# Designing a minibinder for Acidobacteriota ribonuclease 3

The target is ribonuclease 3 from Acidobacteriota, possibly just one domain of it.

Target sequence: MRPDLSSLESAIGHQFGNRELLERALTHSSHVHEQGIAGGAPLEDNEQLEFLGDSILGFLISETLVERLPGYSEGRLSKLKAHIVSAVHLYGVAERLQLGQYLQLGRGEEMSGGRSKRTLLVDALEALLAALYWTPASTKRAILSNNA

Starting binder: DDDDDDKEAFIIFILMVIILLILVLVLKSGDDDDDDDDDDDIDEEDREALAKIAKYKLKRLYRMAAKYKGIDVEDLIEIVDEASKNVFEDED

This is the structural model for those sequences.
């Protein structure tokens, strides 16, 4: 039922050489918890990547605002940044990238509509940003050589 | 080091596209809100500033896409083009 990750890689224009980071970014904790009970799949979910991705996104937005709005006070920049990175806008990005179909969810989360839940989609987007940022240099070099 | 800089530029391009898409969606949520004064809290000056940033990043996107022609980024560019058309159509 889940599409092959090569279609997501094509949609974002980046081929992960070792898809481990991409798989991890798309794995919700409910999937890991159910696999741990049943015994089998890796126990890595996207929570650490989401934590890192939140910081990466915040840095990129802060850098852009400071660079492009040098006359704004810190308070004005902070208020504007909070609006830009709000969950509603990040959810819109995740929807346009169609991330929901790629999520790995536990059965309970699947049955409760997890593929469409704002929080899960925003978390996956942030985790995806971290996965892109953390792509190893050798992996990046191999992918670019193949595409060139 | 120079080879690494060129290859890492592709990752930065993808991140830049995501940032641009966020900005476009922010601008879409702020319609002409002379009525709903407290909903999104972006005043007109901030909205204009963000629109200038988004237009700048859109121009950079097209320059970098020409550099990476033949790489599979057309889907990302189409997503940005679709999202940004309503923004610029309303912002005349």
């Amino acid at each position: 039922m889940r599409p092959d990750l090569s279609s997501l890689e094509s949609a974002i224009g980046h081929q992960f050489g070792n898809r481990e980071l991409l798989e991890r970014a798309l794995t919700h904790s409910s999937h890991v918890h159910e696999q741990g009970i049943a015994g089998g799949a890796p126990l890595e979910d996207n929570e650490q990547l989401e934590f890192l991705g939140d910081s990466i996104l915040g840095f990129l937005i802060s850098e852009t605002l400071v660079e492009r709005l040098p006359g704004y006070s810190e308070g004005r920049l902070s208020k504007l940044k909070a609006h830009i990175v709000s969950a509603v806008h990040l959810y819109g990005v995740a929807e346009r990238l169609q991330l929901g179909q790629y999520l790995q969810l536990g059965r309970g989360e699947e049955m409760s509509g997890g593929r469409s839940k704002r929080t899960l989609l925003v978390d996956a987007l942030e985790a995806l940003l971290a996965a892109l940022y953390w792509t190893p240099a050798s992996t990046k070099r191999a992918i670019l050589s193949n595409n060139a | 080091d120079d080879d690494d800089d060129d290859k890492e530029a592709f990752i930065i391009f993808i991140l830049m596209v995501i940032i641009l898409l966020i900005l476009v969606l922010v601008l879409k949520s702020g319609d002409d809100d002379d009525d709903d004064d407290d909903d999104d809290d972006i005043d007109e000056e901030d909205r204009e500033a963000l629109a200038k940033i988004a237009k700048y990043k859109l121009k950079r996107l097209y320059r970098m896409a020409a550099k990476y022609k033949g790489i599979d980024v057309e889907d990302l560019i189409e997503i940005v083009d679709e999202a940004s058309k309503n923004v610029f159509e309303d912002e005349d």

All structures and binding outcomes here were predicted by computer, and none was measured.

## Along helix 1

The first mutant combined E8D and K28Q. The binder's Glu8 had no steady contact, while its Lys28 sat near the like charge of the target's Arg96. The thing to know about this pair is that it left the predicted interaction about the same. Asp8 found no partner, and Gln28 hydrogen-bonded to Arg96. Trading repulsion for a hydrogen bond sounds useful, but may be worth little where water screens the charges. The starting design remained the parent.

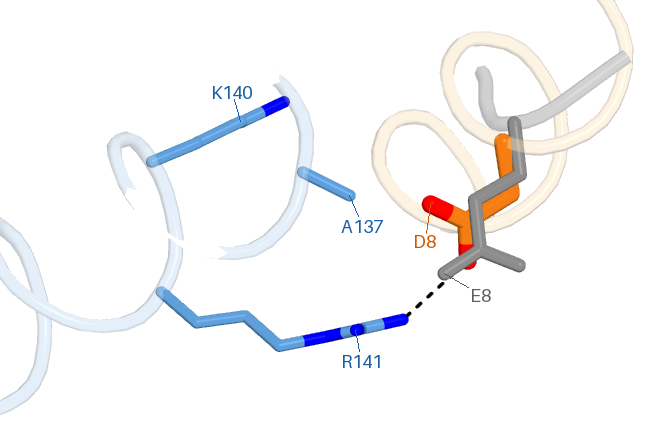
E8D near the target's Ala137, Lys140 and Arg141, with the old side chain gray, the new one orange and target residues blue. In every panel, a dashed line is a polar contact in that particular model; the discussion ignores those that don't recur across predictions.

I22V shortened a side chain that lay against the target's Ile84 and Leu90. Predicted affinity stood level with the parent's, so the mutation was not kept. Val22 held on to Ile84 and touched Val93 in place of Leu90, suggesting that this hydrophobic patch could accommodate either branched residue.

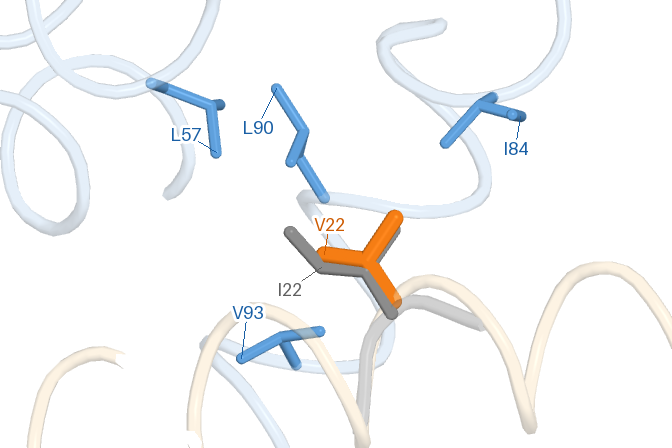
I22V with the target's Leu57, Ile84, Leu90 and Val93.

D4N removed the charge from an aspartate that formed a salt bridge with the target's Arg141. The mutant showed essentially unchanged binding in the prediction and was set aside. Asn4 had no steady contact, so that bridge, at the tip of the helix, probably contributed little.

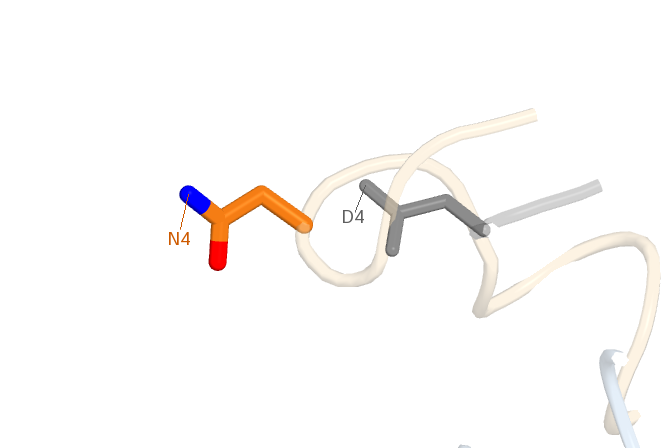
D4N, with the old binder laid onto the new pose and no target residue close enough to draw.

## Helix 2 and the contacts near Arg96

L50F put an aromatic ring in place of a leucine nestled against the target's Leu80 and Ile84. With this mutation, the binder was expected to bind far worse, and it was rejected. The mutant could not be placed reliably on the target. Phenylalanine is also hydrophobic, so the likely problem was fitting a broad, rigid ring into a space suited to leucine.

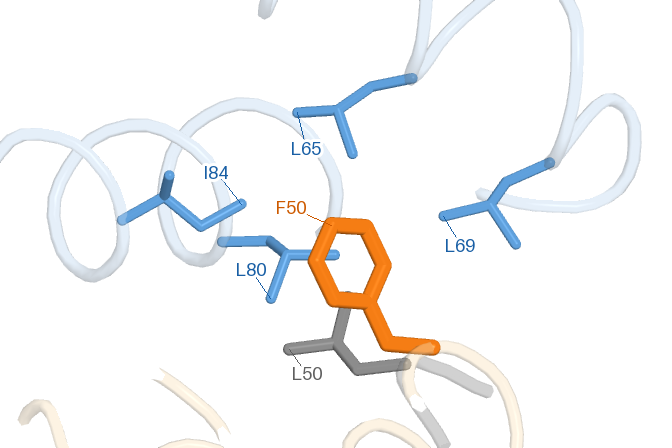
L50F with the target's Leu65, Leu69, Leu80 and Ile84.

I11L and D46E came together. The binder's Ile11 rested on the target's His14, while Asp46 packed against and hydrogen-bonded to the target's Tyr72 and formed a salt bridge with its Arg76. The predicted interaction suffered badly, and the parent stayed. No dependable binding arrangement emerged. Glutamate's extra length may have misplaced the carboxylate, but the altered branching at position 11 could also have been responsible.

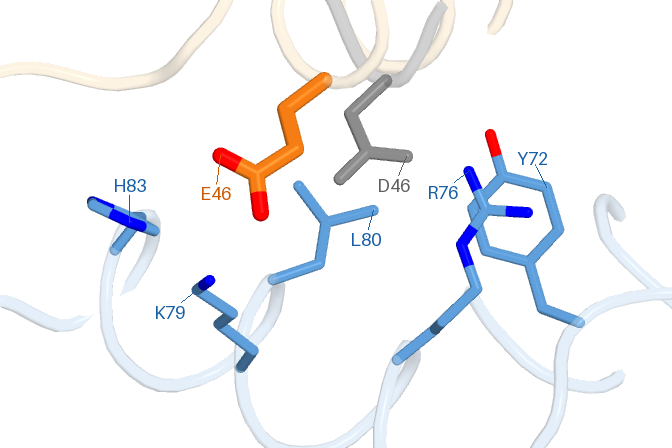
D46E with the target's Tyr72, Arg76, Lys79, Leu80 and His83.

A83G removed a methyl group in helix 3 that only grazed the target's Arg96. As modeled, it appeared to impair binding severely and was discarded. The binder's position became uncertain, which so faint a contact hardly explains. Glycine favors helices much less than alanine, so the damage may have been to the binder's own fold.

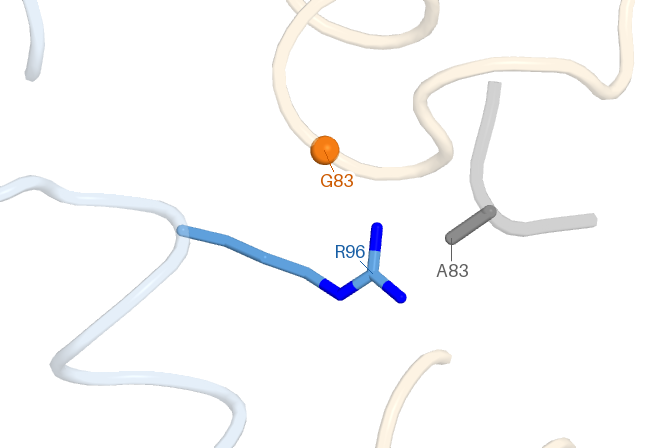
A83G laid onto the earlier design's pose, with the target's Arg96.

The next mutant paired L25N with D46Q. The binder's Leu25 covered the target's Gly92, Val93 and Arg96, and Asp46 engaged the target's Tyr72 and Arg76. The main point about this pair is that it greatly weakened the predicted interaction, so it was dropped. It yielded no trustworthy pose. Asparagine would cover a nonpolar surface poorly, and glutamine cannot form a salt bridge, so either could have done the harm.

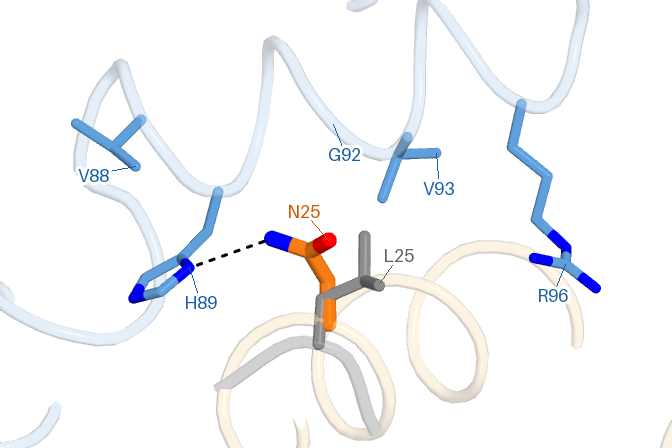
L25N with the target's Val88, His89, Gly92, Val93 and Arg96.

## The long loop and helix 1

D40Q changed a loop residue that leaned on the target's His83 and made a backbone hydrogen bond with it. Computed affinity stood about level with that of the parent, which was retained. Gln40 kept the hydrogen bond but lost the packing, and the binder's Ile79 came away from the target's Arg96. A backbone bond need not depend on the side chain, which may explain the tolerance.

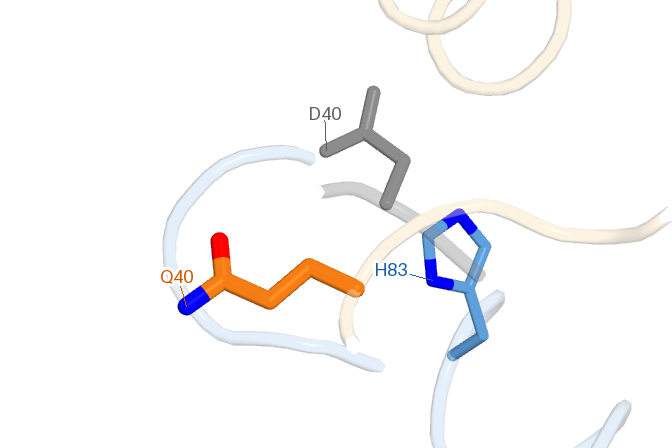
D40Q with the target's His83.

I11E and K28I replaced the isoleucine on the target's His14 and the lysine near its Arg96. This mutant showed sharply reduced predicted binding and was not kept. The binder adopted a different pose, in which Glu11 had no steady partner and Ile28 merely brushed the target's Val88 and His89. Putting a charge on the helix's hydrophobic face was a plausible cause, though neither mutation was tested alone.

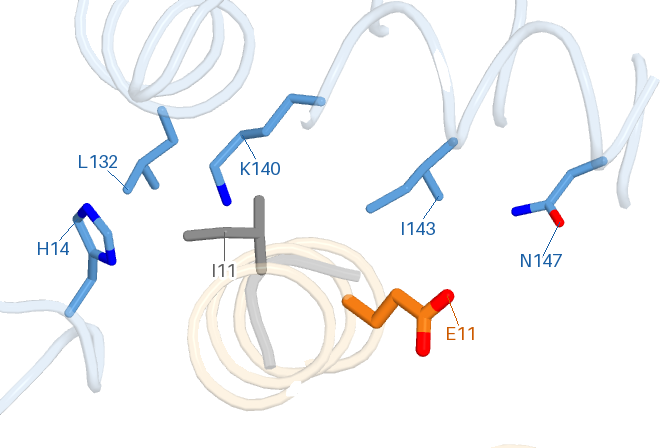
I11E with the target's His14, Leu132, Lys140, Ile143 and Asn147.

I19V trimmed a side chain packed against the target's Leu60 and Ile61. With this mutation, the binder was predicted to bind better, and the mutant became the parent. Val19 still touched both residues. Elsewhere, the binder's Ile22 gained the target's Leu57, and its Asp75 settled against the target's Ala11. Losing one methyl group may have let the helix seat more snugly.

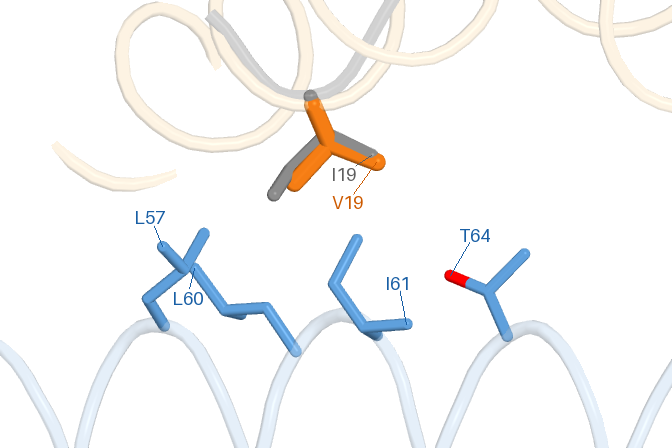
I19V with the target's Leu57, Leu60, Ile61 and Thr64.

## Around helices 2 and 3

N86E added a charge near the binder's C-terminus, where Asn86 had no steady target contact. The predicted interaction was essentially unaffected, and the I19V parent stayed. Glu86 found no partner either, as would be expected away from the interface.

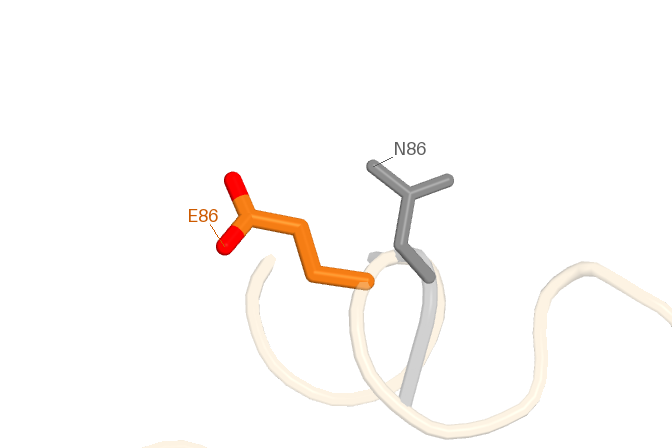
N86E, with no target residue close enough to draw.

A49K was combined with D75N. The binder's Ala49 lightly touched the target's Leu69 and Tyr72, while Asp75 hydrogen-bonded to the target's Ser10 and rested on its Ala11. In the model, the pair appeared to leave binding about the same, so it was not adopted. Lys49 packed against Leu69 and Tyr72, and Asn75 stayed on Ala11, now bonding to its backbone. The pose shifted, giving the binder's Asp43 a salt bridge to the target's Arg76 but separating the binder's Leu15 from the target's Leu132. Gains and losses may have canceled.

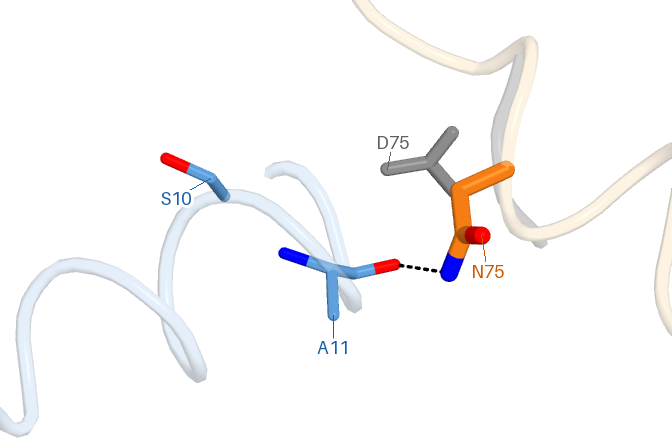
D75N with the target's Ser10 and Ala11.

L50Y and D75L replaced the leucine against the target's Leu80 and Ile84 and the aspartate beside its Ser10 and Ala11. What mattered about this pair was that it weakened the predicted interaction drastically, and it was rejected. The mutant had no reliable placement. The earlier L50F result made the aromatic ring a strong suspect, although Leu75 would also have lacked a hydrogen-bonding side chain.

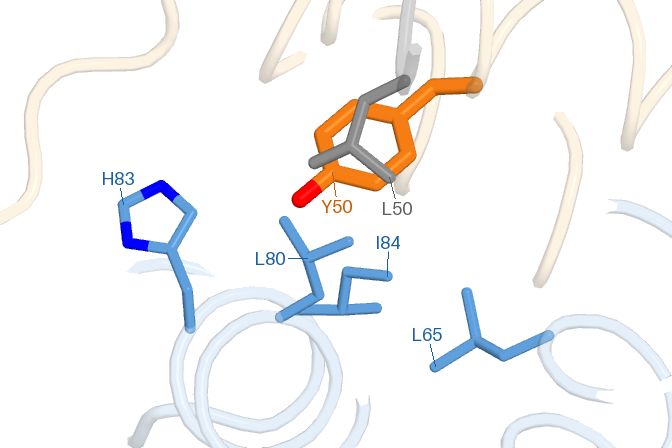
L50Y with the target's Leu65, Leu80, His83 and Ile84.

## The rim near Gly13, His83 and His89

F10Y arrived with I71H. In the parent, Phe10 only skimmed the target's Gly13, and Ile71, in a binder loop, had no steady contact. Predicted affinity stood above the parent's, and both mutations were carried forward alongside I19V. Tyr10 packed on Gly13 and hydrogen-bonded to its backbone, while His71 stayed out of contact. This came despite the binder's Ile14, Asp75 and Ile79 losing their packing on the target's His14, Ala11 and Arg96, respectively. A hydroxyl reaching exposed backbone offers an attractive explanation, but His71 may have contributed indirectly.

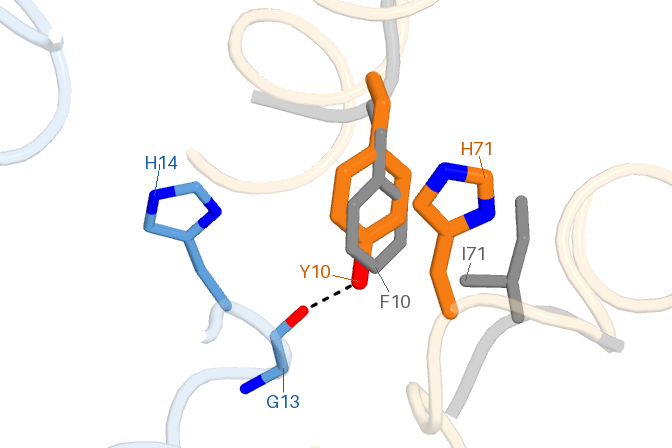
The F10Y and I71H mutant, with the target's Gly13 and His14.

V26Y and I42T changed a valine lying on the target's Ile84 and His89 and a loop isoleucine lying on its Leu80 and His83. The mutant showed greatly reduced predicted binding and was discarded. Tyr26 kept the valine's partners and added His83, and the binder's Ile79 regained the target's Arg96. Thr42, however, lost the isoleucine's packing and only grazed the target's Arg76. Crowding by tyrosine, lost hydrophobic cover from the loop, or both could have outweighed the additions.

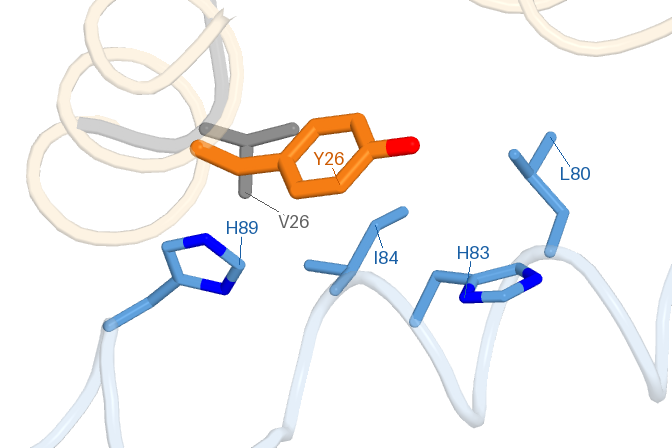
V26Y with the target's Leu80, His83, Ile84 and His89.

D34G and I42L both fell in the long loop, where Asp34 had no steady partner and Ile42 touched the target's Leu80 and His83. With these mutations, the binder was expected to bind about equally well, so the parent stayed. Gly34 made no steady contact, and Leu42 kept only His83. A similarly sized hydrophobic residue apparently sufficed here.

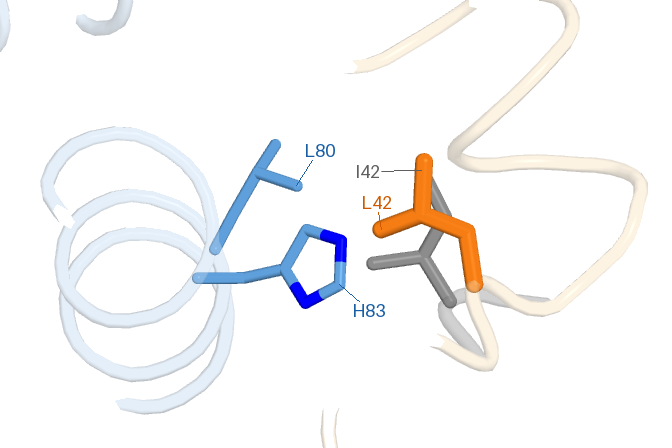
I42L with the target's Leu80 and His83.

S29D replaced a serine that hydrogen-bonded to the target's His89. The computed interaction was largely unaffected, and the mutation was not kept. Asp29 preserved the bond and added packing against the histidine, suggesting that either small polar residue could serve.

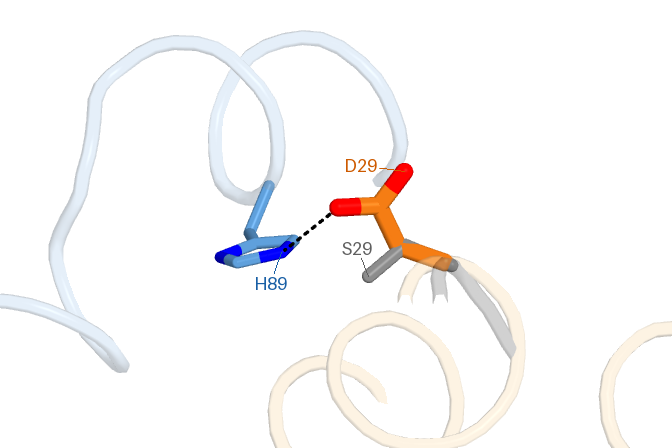
S29D with the target's His89.

D4F was paired with D43Q. In this parent, Asp4 made only glancing contact with the target's Ala137, as did Asp43 with the target's Arg76. As modeled, the pair appeared to leave binding much as it was, and it was set aside. Phe4 packed against the target's Pro136 and Lys140, Gln43 had no steady partner, and the binder's Lys57 lost the target's Thr64. As with D4N, contacts at the helix tip seemed to count for little.

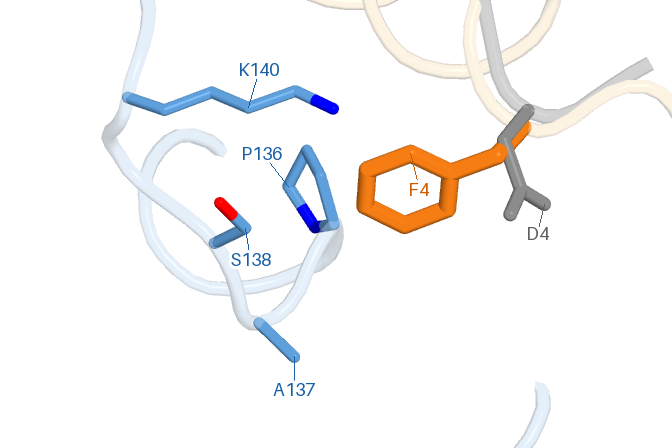
D4F with the target's Pro136, Ala137, Ser138 and Lys140.

## The interface as a whole

The best design carried I19V, F10Y and I71H. It was predicted to bind far better than the starting design, with a confidently modeled interface.

Final binder: DDDDDDKEAYIIFILMVIVLLILVLVLKSGDDDDDDDDDDDIDEEDREALAKIAKYKLKRLYRMAAKYKGHDVEDLIEIVDEASKNVFEDED

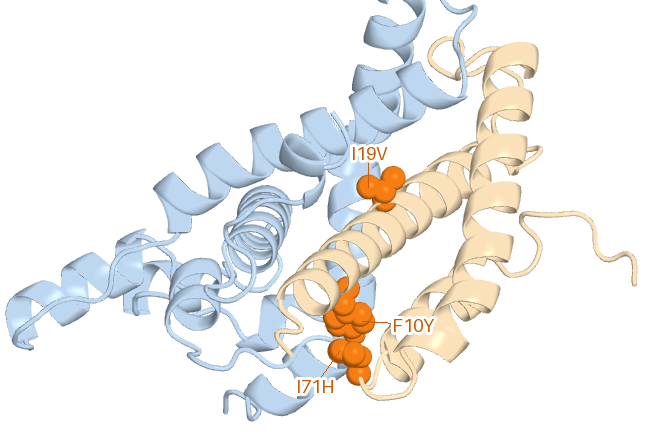
The final complex, with the target pale blue, the binder pale orange and the side chains that differ from the start as orange spheres.

The predictions favored a closely fitting aliphatic face on helix 1. Binder positions 11, 15, 18, 19, 21, 22, 23, 25 and 26 covered a largely hydrophobic target surface including Leu57, Leu60, Ile61, Ile84, Leu90, Val93, Leu129 and Leu132. Valine was preferred to isoleucine at 19, and either served at 22. Beside this face, the target's Leu80 and Ile84 suited leucine at binder position 50, and isoleucine or leucine at 42 covered the target's His83.

Around the edge, the models supported keeping the binder's Asp46 against the target's Tyr72 and Arg76, Tyr10 against the backbone of the target's Gly13, and a small polar residue at 29 for the target's His89. Aspartate or asparagine fitted at binder position 75, while changes at 4 and 86 made little difference.

The clearest things to avoid were an aromatic ring at binder position 50 and glycine at 83. The predictions also cautioned against polar residues at 11, 25 and 42, a longer side chain at 46 and a bulky one at 26, although those changes were only seen in pairs.